Student: The target is a glutathione binding-like protein from Hyphomicrobiales, possibly just one domain of it: MQPEGSTGRYRQQSWLNFIASELHKMYSPWLFHPEYGTQAQDVARQKIAERLGVVESHLAKSGPYLAGERFSAADAYLFTIVGWSAFTKVDLTAFPQLRAFMDRVGARPNVRAAMQAEGMKIAA

The starting antibody Fv, numbered sequentially along each chain, is: VH: QVQLVQSGAEVKKPGSSVKVSCRASGGYFSTSIYSWVRQAPGQGLEWMGGILPFPDTKHYAQKFQGRVTITADASTSTAYMELSSLRSEDTAVYYCARDVPDYKLKGSGFAWFFHYWGQGTLVTVSS VL: AIRMTQSPSSVSASVGDRVTITCRASQSINYALAWYQQKPGKAPKLLIYSASRLASGVPSRFSGSGSGTDFTLTISSLQPEDFATYYCQQQQGLTLTFGPGTKVDIK

The two are predicted to dock like this:
């Protein structure tokens, strides 16, 4: 039987894997490449919306953060990827819990430190 | 508190280039959008282009494609705009602007809006 | 490219008047519209975003409405400090366009 910290680590890792494979993969290869055409981008937006629905439902039940009450690297990653929505025209109006999450994480004083720990470049 | 501080006024000759800097403080440099907007004397506002520093994605208005280069340096929290092959018509005040999304709102379409603006940099192009 | 028009190009009004400025996009931009106020020698200031959302610190006499192609900025009771030029702005896709501006003069 694994310790409490080990259970929380599995939840964090599961969300990191979901974000990388189901969200980042849909945003990056399609929505930043207009040469693929609007039809491909519209399909990508639809698939992103389905995956954001999974995140929305989870935050509604188990918030305030992905792995529970404590902020973790999965939250910083989600914040970064979902933050691309305004630049890539991904509509967030159907996801009020996710929008509240974005405001909550964006207001945190140590978000820069968490993003640096994940190897992201952050302005001083 | 978010602040954008731009480099000082410049006087340039036609055919040369200018590079204007915009230092950001406060907020999340790499995950914010930075845009450049210019205004010629007595004229309206004209968007030139913008950058999302991570993942280093840039877009330019078609009018400036080929002459403008927008970059960002996360280590100094600074965005840059370089305009080449300057002409007298490029005399203007150049503003940087930053979008910091607010996600708790109704009516949150796809729009980027410029909540924060730099003080502006006058670039004068004259012989 | 999406063209933006504004009407009127200028207006002269008295303190206390209701002032309405319209903005029209050449094609639907849904709610992707902002309004800015600019005073001479100053950077623009965001008033309204997402067509109807009031920006922080902006007095409640300012309001925005509309969607699609037709948008309105309303100043319910004009104050002396509202002398300025007002710009609408659309953000269709990855390019942005400002309207030509509406100058509001206080009599």

How does it sit on the target?

Tutor: It has no reliably predicted placement. All structures and effects on binding here are a model's estimates, not measurements. We compare each variant with the reference, the best design so far.

Student: Should VH Tyr103 to Glu with Ser108 to Pro bind worse than the start?

Tutor: Yes, it is predicted to bind worse. These CDR-H3 edits replace a ring with a charge and stiffen the backbone, but neither design has a settled pose, so contacts cannot explain the drop.

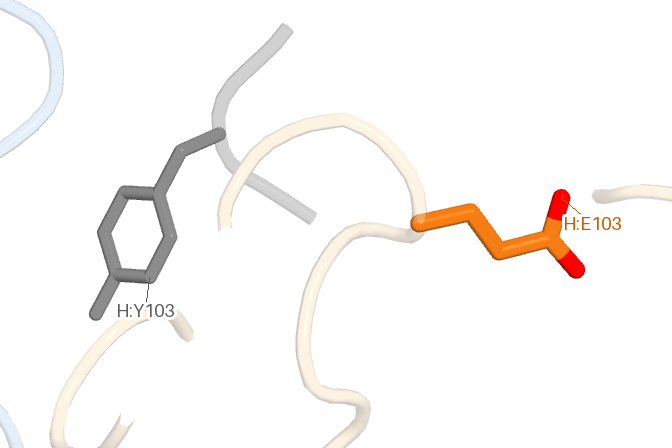
VH Tyr103 to Glu, with the old binder laid onto the new pose: old side chains are gray, new ones orange and target residues blue, though none is close enough to draw here. In every panel, a dashed line is a polar contact in that particular model; the text follows the consensus of the predictions, so the two can differ.

Student: How does VH Phe29 to Leu with Lys104 to Phe fare?

Tutor: It fares worse in the prediction. CDR-H1 loses a ring and CDR-H3 trades a charge for one, with the placement still uncertain.

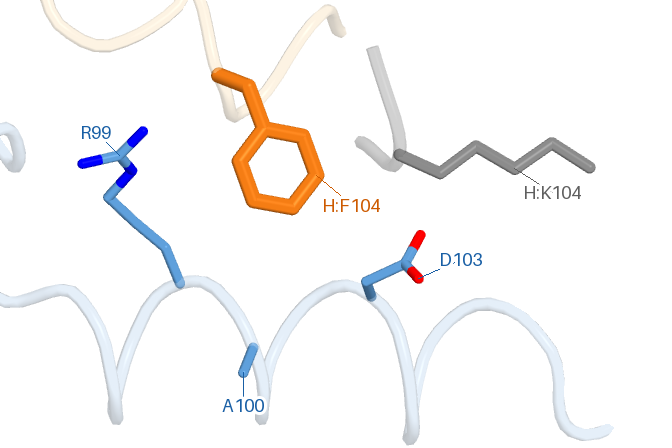
VH Lys104 to Phe near target Arg99, Ala100 and Asp103, with the old binder laid onto the new pose.

Student: Which way would VH Phe54 to Leu, in CDR-H2, with Lys104 to Asn move binding?

Tutor: Downward, by the model's estimate. Again there are no dependable contacts to interpret, so the start remains the reference.

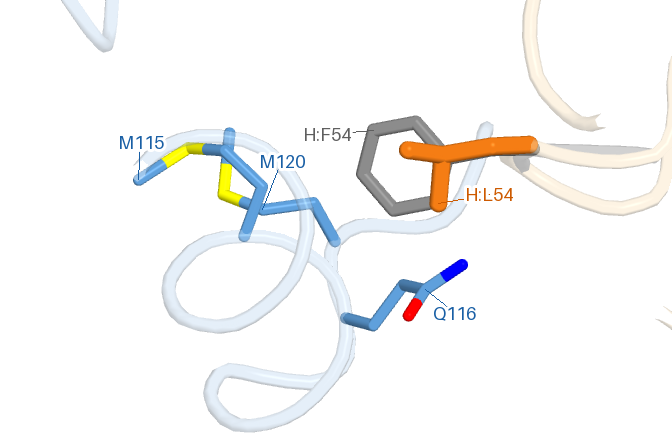
VH Phe54 to Leu near target Met115, Gln116 and Met120, with the old binder laid onto the new pose.

Student: Does VH Ser108 to Asp with Trp112 to Tyr bind less well?

Tutor: No, it is expected to bind better, and both edits carry forward. A definite pose emerges: VH Tyr112 rests on the target's helical Ala86 and Phe87, while VH Asp108 grazes target Thr93. The smaller ring may suit that hydrophobic patch, though neither edit is tested alone.

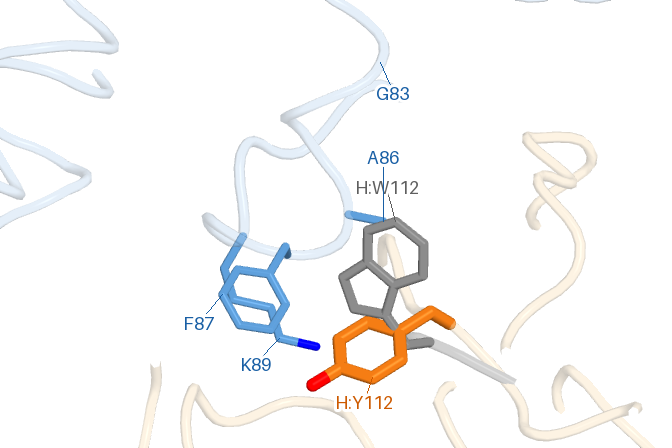
VH Trp112 to Tyr beside target Gly83, Ala86, Phe87 and Lys89.

Student: Is VH Tyr28 to Ser with Ser30 to Asp bad news?

Tutor: No, it is predicted to be good news, and becomes the reference. VH Tyr28 gives up hydrogen bonds and packing around target Arg112, Met115 and Gln116, and Ser30 its faint contact with target Glu118 and Gly119. Neither replacement makes a steady contact. However, VH Pro55 now reaches target Ala124, and VH Tyr103 meets target Leu92 and Arg99. Perhaps releasing CDR-H1 lets the other loops settle.

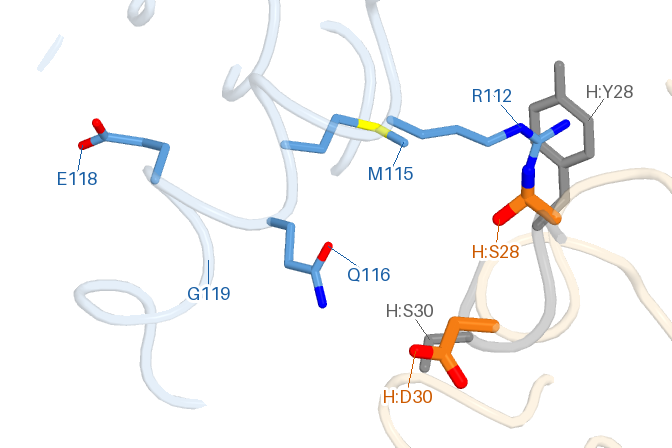
VH Tyr28 to Ser and Ser30 to Asp near target Arg112, Met115, Gln116, Glu118 and Gly119.

Student: Should VH Thr31 to Leu with Phe54 to Leu bind worse?

Tutor: No, the prediction is about the same, so the reference stays. VH Leu31 adds packing on target Phe79 and Thr80. VH position 54 keeps its backbone hydrogen bond to target Trp84 but trades packing on Thr80 and Trp84 for Ile122. VH Tyr103 leaves target Leu92 and Arg99 for Phe79. Gains and losses may cancel.

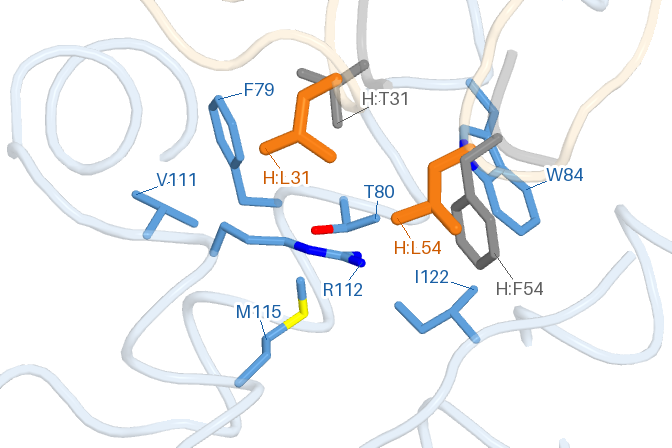
VH Thr31 to Leu and Phe54 to Leu near target Phe79, Thr80, Trp84 and Ile122.

Student: How does VH Phe54 to Leu fare with Asp99 to Glu?

Tutor: Far worse in the model, with no settled pose left. Leu54 is tolerated in the previous variant, so suspicion falls on Glu99. VH Asp99 has no steady target contact, but lengthening it might disturb CDR-H3's shape.

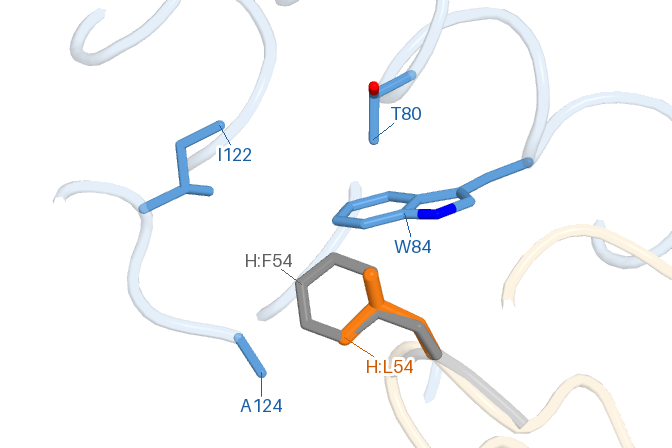
VH Phe54 to Leu, laid onto the earlier pose near target Thr80, Trp84, Ile122 and Ala124.

Student: In what direction would VH Thr57 to Ala with Leu105 to Ser move binding?

Tutor: Upward, the model predicts, giving a new reference. VH Ala57 packs against target Phe32 and Phe87 just as threonine does, and a plain methyl may suit those rings better than a hydroxyl-bearing branch. VH position 105 loses its backbone hydrogen bond to target Arg99, so the contacts alone don't explain the gain.

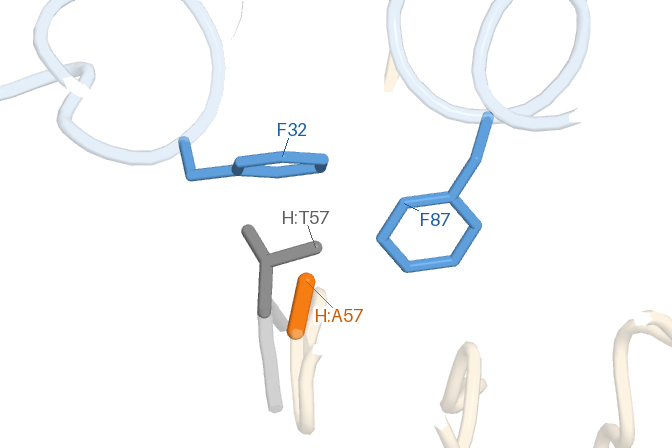
VH Thr57 to Ala beside target Phe32 and Phe87.

Student: Does VH Pro55 to Ala with Pro101 to Leu bind less well?

Tutor: Yes, its predicted binding is far weaker. VH Ala55 keeps target Phe32 and Trp84 but loses Ala124. VH Leu101 reaches target Phe79 and Gly83, where proline has no steady contact, yet VH Lys104 stops packing on target Asp103 and VH Gly109 loses its backbone bond with target Leu92. Removing prolines may loosen the loops.

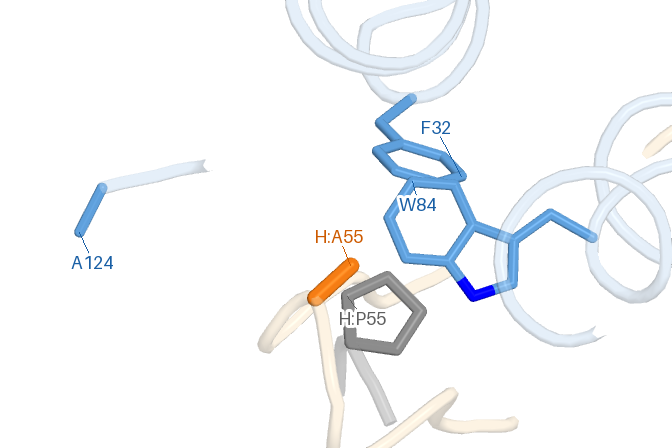
VH Pro55 to Ala near target Phe32, Trp84 and Ala124.

Student: Is VH Leu52 to Trp with Lys104 to Arg bad news?

Tutor: Yes, very bad news for modelled binding. VH Trp52 adds target Gly83 to leucine's contacts with Trp84 and Phe87, while VH Arg104 still touches target Asp103 but loses the backbone hydrogen bond and the packing on Ala100. The pose shifts, taking VH Phe54 off target Thr80 and Ile122. Tryptophan may be too bulky here.

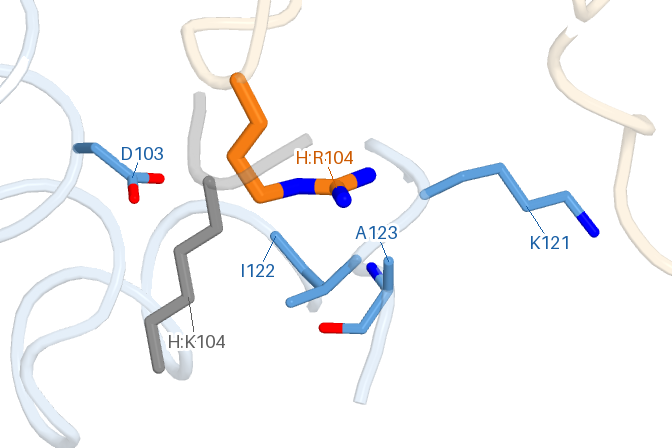
VH Lys104 to Arg near target Asp103, Lys121, Ile122 and Ala123, with the old binder laid onto the new pose.

Student: Should VH Ala57 to Ser with Phe110 to Ile bind worse?

Tutor: Yes, worse than the reference, as computed. VH Ser57 keeps the same contacts but brings a hydroxyl back to the target's rings. VH Ile110 packs on target Val90 and Asp91, losing phenylalanine's packing and backbone bond at Lys89, and VH Gly109's bond with target Leu92 goes too. Either edit could be responsible.

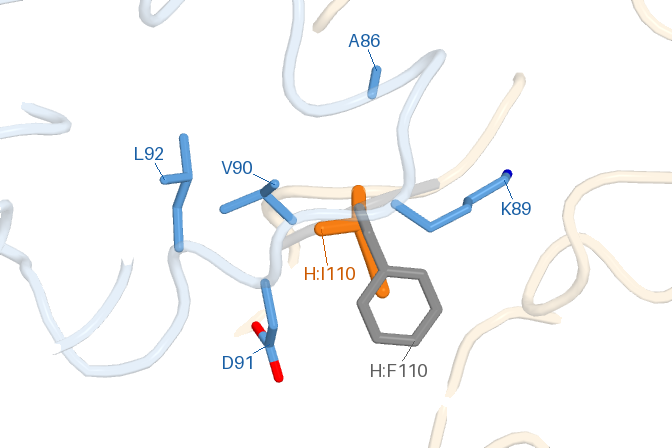
VH Phe110 to Ile beside target Ala86, Lys89, Val90, Asp91 and Leu92.

Student: How does VH Leu52 to Asp with Phe54 to Gly fare?

Tutor: It is predicted to fare far worse, and the pose becomes uncertain. The original side chains cover target Thr80, Trp84, Phe87 and Ile122. A charge and a missing side chain presumably leave that largely nonpolar surface poorly matched.

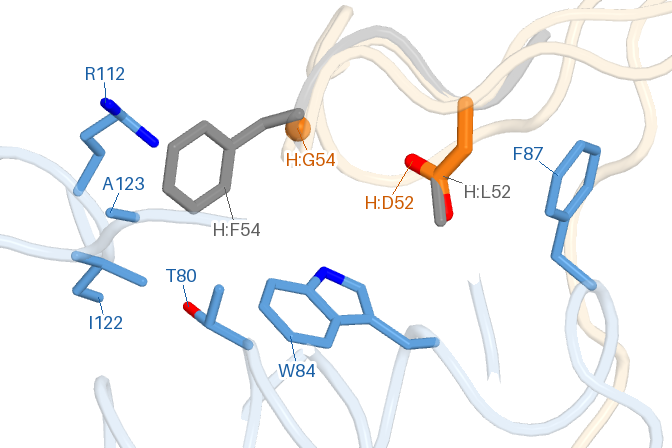
VH Leu52 to Asp and Phe54 to Gly, laid onto the earlier pose near target Thr80, Trp84, Phe87 and Ile122.

Student: Which way would VH Phe54 to Val with Asp108 to Tyr move binding?

Tutor: Predicted binding stays about where it is, and we keep the reference. VH Val54 stops packing on target Thr80 and Trp84 but retains Ile122 and the backbone bond to Trp84. VH Tyr108 loses aspartate's backbone bond to target Thr93. Neither original side chain seems essential.

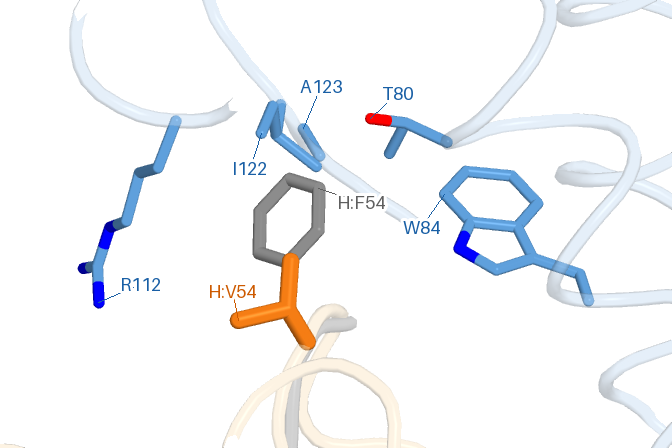
VH Phe54 to Val near target Thr80, Trp84 and Ile122.

Student: Does VH Phe54 to Leu with Pro55 to Ala bind less well?

Tutor: No, it is expected to bind better, and becomes the reference. VH Leu54 lies against target Thr80, Gly83 and Trp84, giving up Ile122 and the backbone bond, while VH Ala55 keeps target Phe32 and Trp84 without Ala124. VH Thr31 gains target Phe79, VL Gln91 hydrogen-bonds to target Lys89, and VL Leu94 meets target Pro34. Both edits appear earlier in losing pairs; together they may let the Fv seat differently.

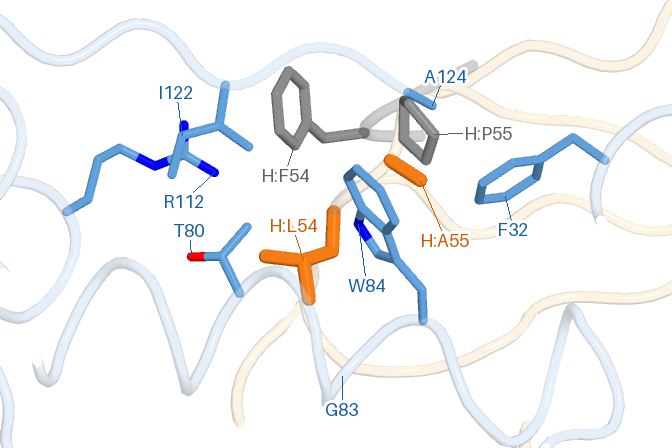
VH Phe54 to Leu and Pro55 to Ala near target Phe32, Thr80, Gly83 and Trp84.

Student: Is VH Pro101 to Leu with VL Tyr31 to Thr bad news?

Tutor: Yes, the predicted loss is large. VH Leu101 only brushes target Asp103, and VL Thr31 loses tyrosine's light touch on target Asp91 and Thr93. VH Leu54 slips off target Thr80 and Gly83, and VL Gln91 loses its bond to target Lys89. Both variants with Leu101 fall sharply, suggesting that proline holds CDR-H3 in shape.

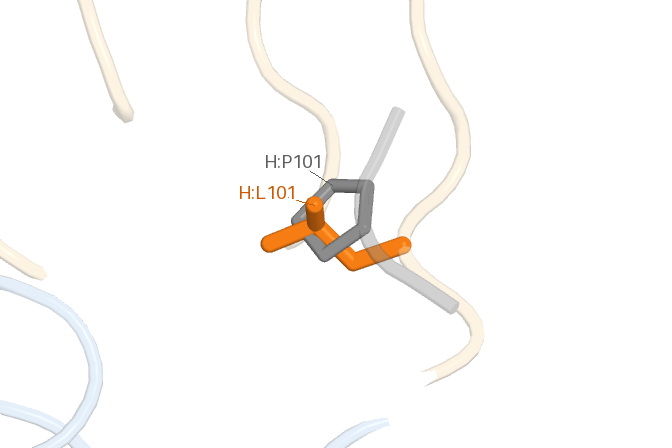
VH Pro101 to Leu, with no target residue close enough to draw.

Student: Should VH Lys104 to Asn with Ala111 to Leu bind worse?

Tutor: Yes, far worse in the prediction. VH position 104 trades its packing and backbone bond at target Asp103 for a backbone bond to Arg99, and loses a positive charge near that acid. VH Leu111 lacks even alanine's slight contact with target Ala86 and Lys89. The blame cannot be divided.

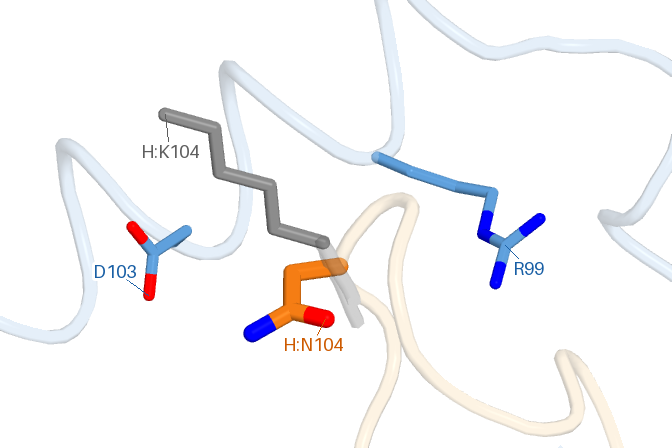
VH Lys104 to Asn near target Arg99 and Asp103.

Student: Which design is best overall?

Tutor: The one carrying VH Ser28, Asp30, Leu54, Ala55, Ala57, Ser105, Asp108 and Tyr112, with VL unchanged: VH: QVQLVQSGAEVKKPGSSVKVSCRASGGSFDTSIYSWVRQAPGQGLEWMGGILPLADAKHYAQKFQGRVTITADASTSTAYMELSSLRSEDTAVYYCARDVPDYKSKGDGFAYFFHYWGQGTLVTVSS VL: AIRMTQSPSSVSASVGDRVTITCRASQSINYALAWYQQKPGKAPKLLIYSASRLASGVPSRFSGSGSGTDFTLTISSLQPEDFATYYCQQQQGLTLTFGPGTKVDIK

It is predicted to bind far better than the start, with moderate confidence in the interface.

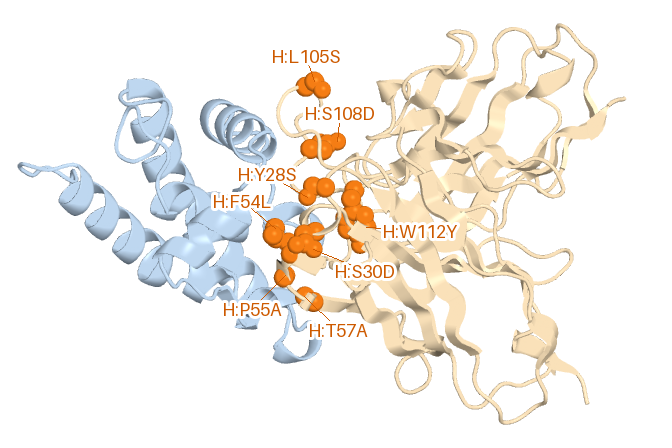
The whole final complex, with the target pale blue, the binder pale orange and side chains that differ from the start as orange spheres.

Student: What does this target want from a binder?

Tutor: The predictions favor nonpolar cover for target Phe32, Trp84, Ala86 and Phe87: leucines at VH 52 and 54, small alanines at VH 55 and 57, and VH Ile33 and Tyr112 alongside. They favor rings at VH 103, against target Leu92, Arg99, Met102 and Asp103, and at VH 110, along target Lys89 to Asp91. Around the edge, VH Asp30 forms a salt bridge with target Arg112, VH Lys104 lies against target Asp103, and VL Gln91 hydrogen-bonds to target Lys89.

Since every edit comes paired, the warnings are inferences. The predictions argue against bulk or charge at VH 52, glycine at VH 54, and replacing VH Lys104. They also favor keeping VH Asp99, Pro101 and Ala111, which may shape CDR-H3 while making little or no contact themselves.